Q: What is the target, and where does the binder sit on it?

A: It is bL21, a protein of the bacterial large ribosomal subunit. The site spans several strands and nearby loops, mixing hydrophobic and polar side chains.

Q: The target sequence is: MYAIIEVGGKQYKVEEGMELYTEKLVGYEPGAEVVLDKVLFVKGDSAKIGKPYVENAKVVAEVVKHGKDKKVLVVKFQGRKNYRRKKGHRQHYTALKIKKIEA

The starting minibinder, 74 residues long, is: GVEYLFRLAERLFRKNKNGSYVNELLIKLIEVFKDKKELKEFGKEFDKRFKKDEELRETMKMVVEAAIDVLEDQ

What are the answers based on?

A: All structures and binding effects here are computed predictions, not laboratory measurements. Each design is compared with the best so far, the working design.

Q: What comes of changing the binder's Ile27 to Met and Thr59 to Asn?

A: Predicted binding is improved, and both replacements enter the working design. Neither old residue had a steady contact. Now Met27, in helix 2, grazes target Ile49, and Asn59, in helix 4, grazes target Gln11. With some contacts lost elsewhere, these light touches hardly explain the gain.

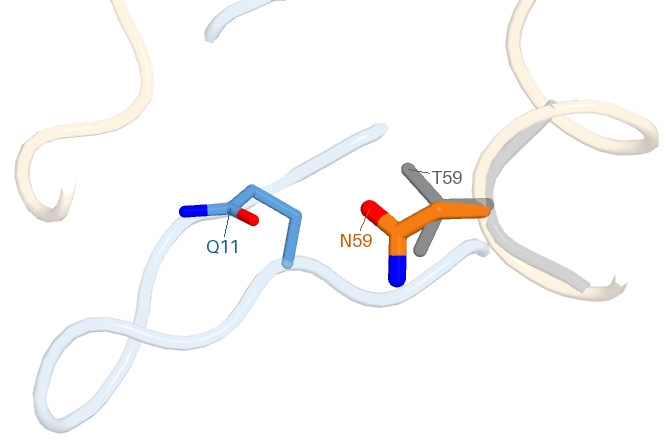
Thr59 to Asn beside target Gln11, with the old side chain gray, the new orange and the target blue. Dashes in these pictures mark polar contacts in a single prediction; the text follows the consensus of the predictions, so the two can differ.

Q: What about returning Asn59 to Thr, with Asp69 to Tyr?

A: That is predicted to be harmful. Thr59 loses the touch on target Gln11. In helix 4, Tyr69 still lies against target Tyr2 and Lys43 but lacks aspartate's hydrogen bond to Tyr2. Binder Asp73 also loses its salt bridge to Lys43.

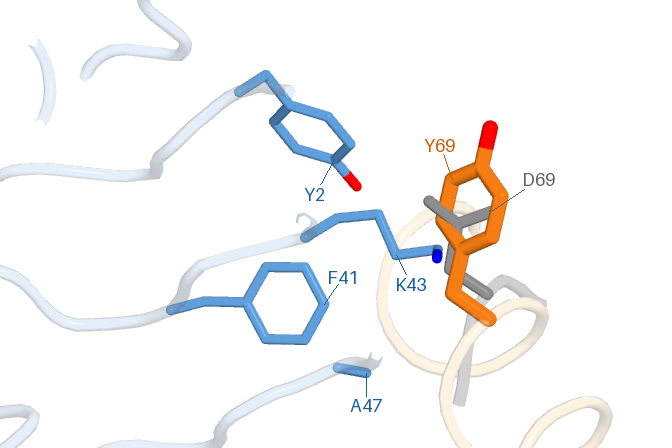
Asp69 to Tyr, with target Tyr2, Phe41 and Lys43.

Q: And Asp69 to Tyr alongside Val22 to Met?

A: This design is less likely to bind, by the model. Met22, in helix 2, keeps target Leu40 and also reaches Ile4, but the hydrogen bond to target Tyr2 disappears again. That shared loss suggests the bond matters.

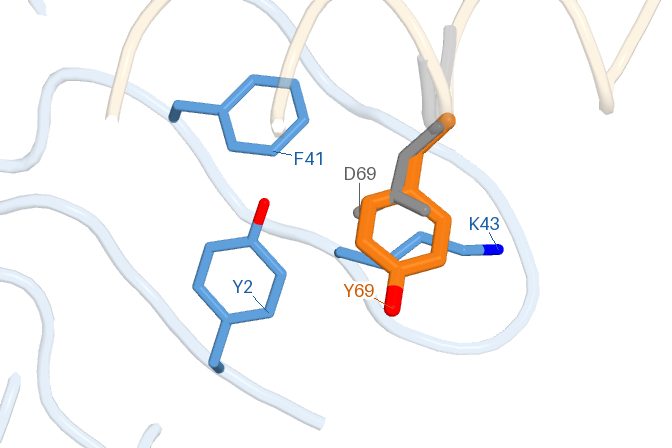
Asp69 to Tyr near target Tyr2 and Lys43.

Q: How do Val22 to Leu and Met62 to Ala fare?

A: Predicted binding is reduced. Met62, in helix 4, rests across target Ile4, Gln11, Tyr12 and Lys13, whereas alanine only skims Ile4 and Gln11. Leu22 adds contact with Ile4, apparently too little to compensate.

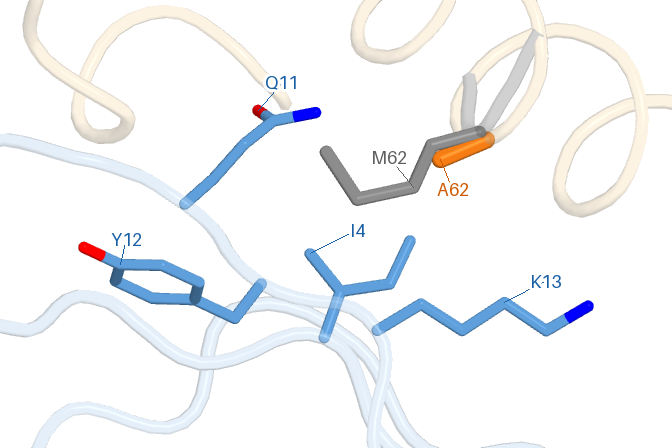
Met62 to Ala, facing target Ile4, Gln11, Tyr12 and Lys13.

Q: Suppose we change Glu65 to Ser and Asp69 to Ile?

A: The pair is predicted to be damaging. Helix 4 gives up Glu65's salt bridge to target Lys13 and Asp69's hydrogen bond to target Tyr2. Ile69 reaches target Phe41, but hydrophobic contact seems a poor substitute for those polar links.

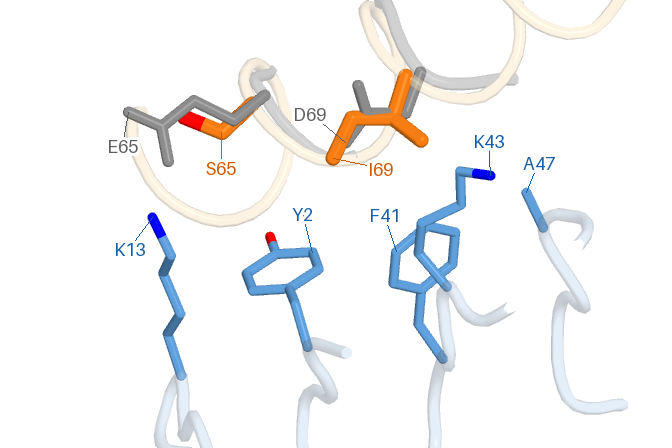
Asp69 to Ile and Glu65 to Ser, with target Tyr2, Lys13 and Phe41.

Q: In the loop before helix 2, what about Asn18 to Leu and Gly19 to Trp?

A: By the model, binding becomes less likely. Leu18 loses asparagine's light contacts. Trp19 spreads over target Glu6, Gly9 and Gln11 and hydrogen-bonds to Gly9's backbone. However, Gly19's backbone bond to Glu6 goes, as does binder Tyr21's hold on Gln11.

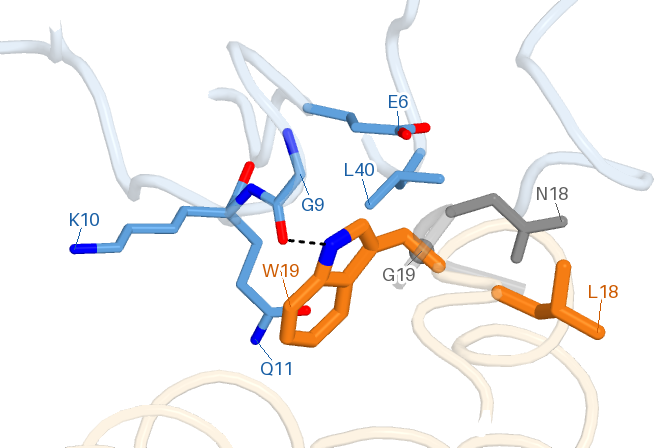
Gly19 to Trp and Asn18 to Leu, near target Glu6, Gly9 and Gln11.

Q: What follows from Met62 to His and Val70 to Leu?

A: Predicted binding is greatly reduced. Of methionine's target partners, His62 retains only Lys13. Further along helix 4, Leu70 keeps target Ile49 but trades Phe41 for Ala47. Both replacements may loosen the fit against the strands.

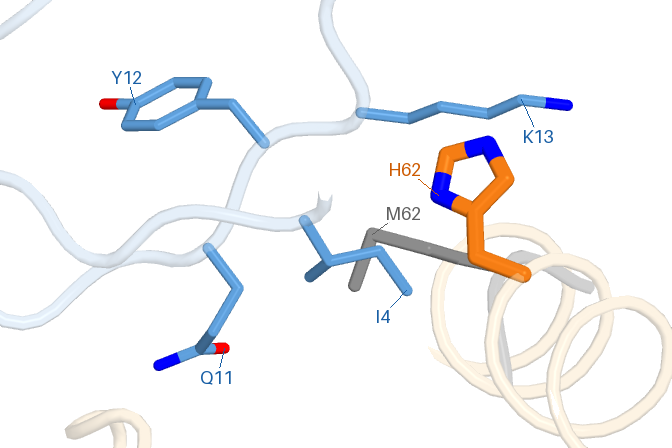
Met62 to His, with target Ile4, Gln11, Tyr12 and Lys13.

Q: And Lys17 to Leu with Ala66 to Met?

A: They are predicted to be very harmful. Loop residue Leu17 gains a backbone hydrogen bond to target Gln11, and Met66, in helix 4, reaches target Ile4 as well as Phe41. Yet binder Met62 loses target Tyr12 and Lys13, perhaps crowded by its larger neighbor.

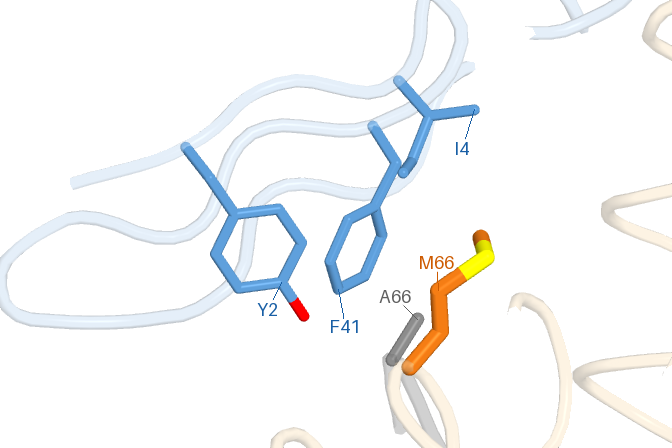
Ala66 to Met beside target Tyr2, Ile4 and Phe41.

Q: What do Met62 to Trp and Asp73 to Leu do?

A: The design is less likely to bind, by the model. Trp62 misses target Ile4. Leu73, late in helix 4, stays near target Lys43, Ser46 and Ala47, but its side chain can form neither aspartate's salt bridge to Lys43 nor its hydrogen bond to Ala47's backbone.

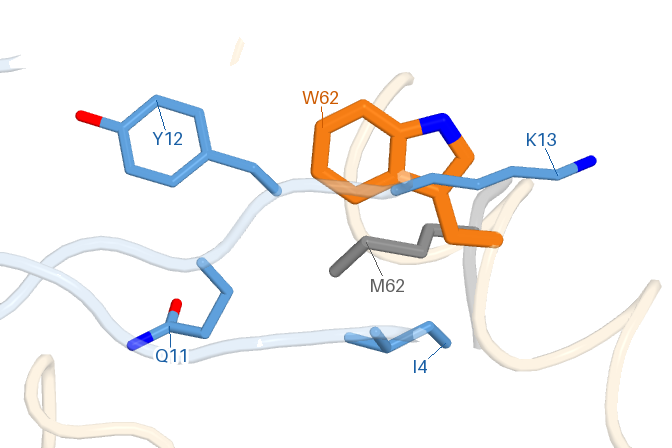
Met62 to Trp, facing target Ile4, Gln11, Tyr12 and Lys13.

Q: How about Asn23 to Tyr and Lys52 to Asn?

A: These are predicted to be advantageous, and both join the working design. In helix 2, Asn23 hydrogen-bonded to the backbone of target Gly50. Tyr23 instead leans on target Ile49 and Lys51, whose hydrocarbon portions suit a ring. Binder loop position 52 has no steady contact either way, so Tyr23 is the likelier cause, though no design isolates it.

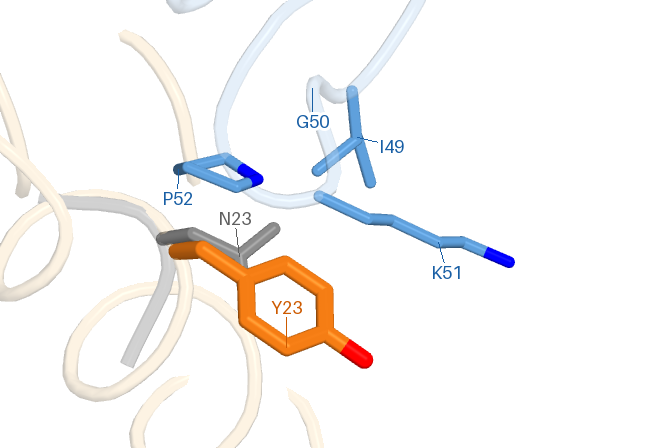
Asn23 to Tyr, with target Ile49, Gly50 and Lys51.

Q: What happens with Lys17 to Arg and Asn18 to Phe?

A: Predicted binding is reduced. Position 17 has no steady target contact before or after, and Phe18 brushes target Glu6 and Gly9 where asparagine brushed Glu6 and Tyr53. The contacts offer no clear reason.

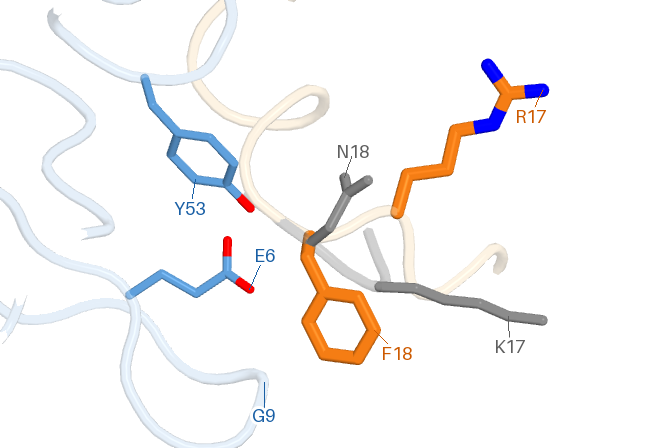
Asn18 to Phe and Lys17 to Arg, near target Glu6, Gly9 and Tyr53.

Q: And Asn18 to Val with Glu31 to Lys?

A: This combination is predicted to be damaging. Val18 loses a faint contact with target Tyr53, while position 31, in helix 2, stays off the interface. The cause might lie in loop shape or overall charge.

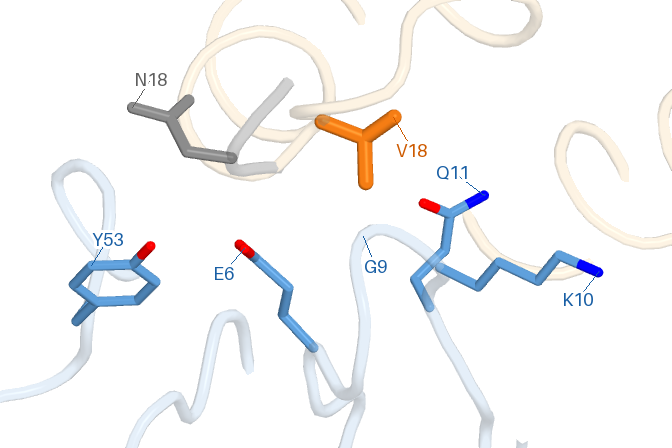
Asn18 to Val, with target Glu6, Gln11 and Tyr53.

Q: What about Ser20 to Met and Val70 to Ile?

A: Binding is less likely, by the model. Met20, in helix 2, makes fuller contact with target Pro52, and Ile70 keeps target Phe41 and Ile49. But Leu26, also in helix 2, loses those same hydrophobic partners, suggesting that added bulk disturbs the fit.

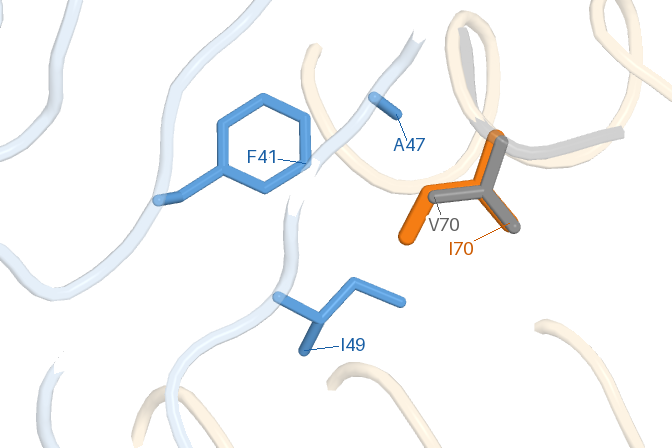
Val70 to Ile beside target Phe41, Ala47 and Ile49.

Q: How do Asn18 to Tyr and Tyr23 to Phe turn out?

A: They are predicted to be harmful. Phe23 keeps target Ile49 and Lys51, and Tyr18 swaps a light touch on target Tyr53 for one on Gln11. The contacts cannot tell whether the missing hydroxyl or the loop replacement is responsible.

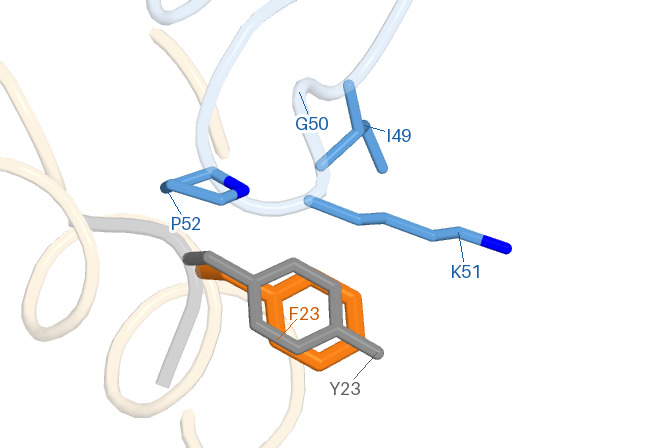
Tyr23 to Phe near target Ile49 and Lys51.

Q: Suppose we change Asn18 to Gln and Met62 to Gly?

A: Predicted binding is sharply reduced. Gln18 grazes only target Glu6, and Met62's broad contact shrinks to a trace on target Ile4. Glycine probably leaves a gap and may also weaken the helix.

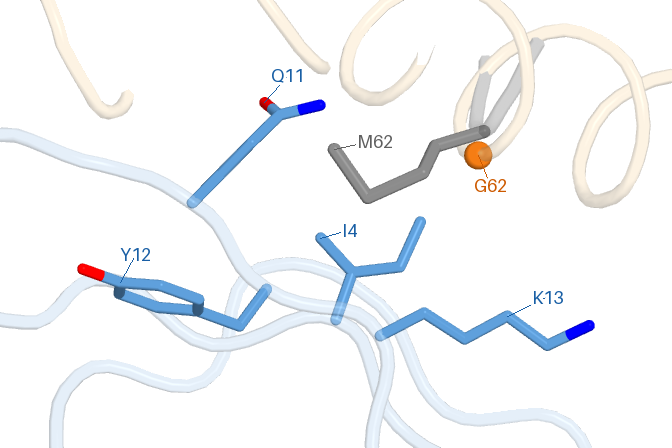
Met62 to Gly, with target Ile4, Gln11, Tyr12 and Lys13.

Q: What of Asn16 to Leu and Gly19 to Tyr?

A: This design is far less likely to bind, by the model. Loop position 16 remains without a steady contact. Tyr19 rests against target Glu6 but, like tryptophan earlier, loses the backbone hydrogen bond to it. Glycine may permit a loop shape that these large residues resist.

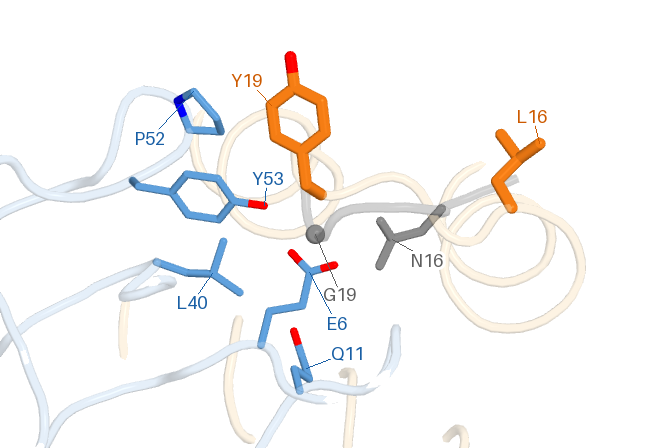
Gly19 to Tyr and Asn16 to Leu, with target Glu6 and Gln11.

Q: And Lys17 to Tyr with Met62 to Glu?

A: The pair is predicted to be highly damaging. Tyr17 finds no steady partner, and Glu62 exchanges methionine's broad contact for a salt bridge to target Lys13. The binder shifts, gaining some contacts but losing those of Gly19, Tyr21 and Val22. A charge probably suits this partly hydrophobic spot poorly.

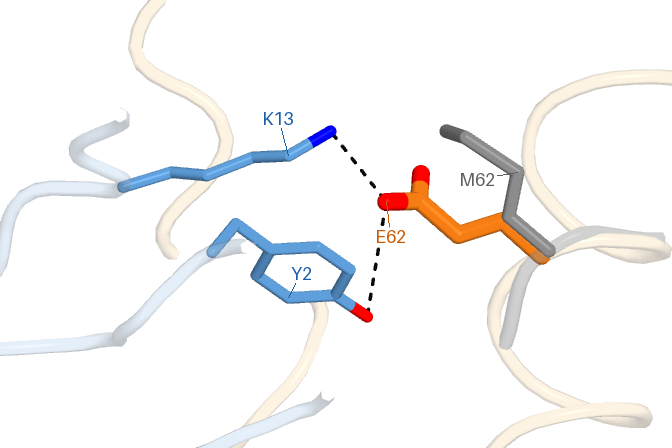
Met62 to Glu near target Tyr2 and Lys13, with the old binder laid onto the new pose.

Q: Which design comes out best overall?

A: The one carrying Asn23 to Tyr, Ile27 to Met, Lys52 to Asn and Thr59 to Asn. Its predicted binding is greatly improved over the start, and its interface is modelled with confidence.

Its sequence is: GVEYLFRLAERLFRKNKNGSYVYELLMKLIEVFKDKKELKEFGKEFDKRFKNDEELRENMKMVVEAAIDVLEDQ

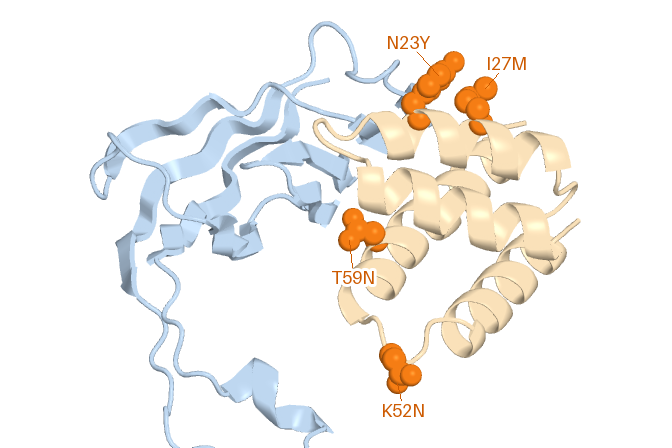
The final complex, with the target pale blue, the binder pale orange and changed side chains as orange spheres.

Q: So what does this target want from a binder?

A: The predictions favor a closely fitted hydrophobic center: flexible Met62 across target Ile4 and Gln11 through Lys13, small Ala66 on target Phe41, Leu26 and Val70 on target Phe41 and Ile49, and Val22 on target Leu40. Aromatic rings flank it, Tyr21 on target Gln11 and Tyr23 on target Ile49 and Lys51.

They also favor acidic side chains along helix 4, with Glu65, Asp69 and Asp73 meeting target Lys13, Tyr2 and Lys43 respectively, and a loop that keeps Asn18 and Gly19's backbone bond to target Glu6.

Because replacements come in pairs, individual effects remain inferences. Still, the predictions argue against replacing Met62, removing those acids, or adding bulk at binder positions 19, 66 and 70.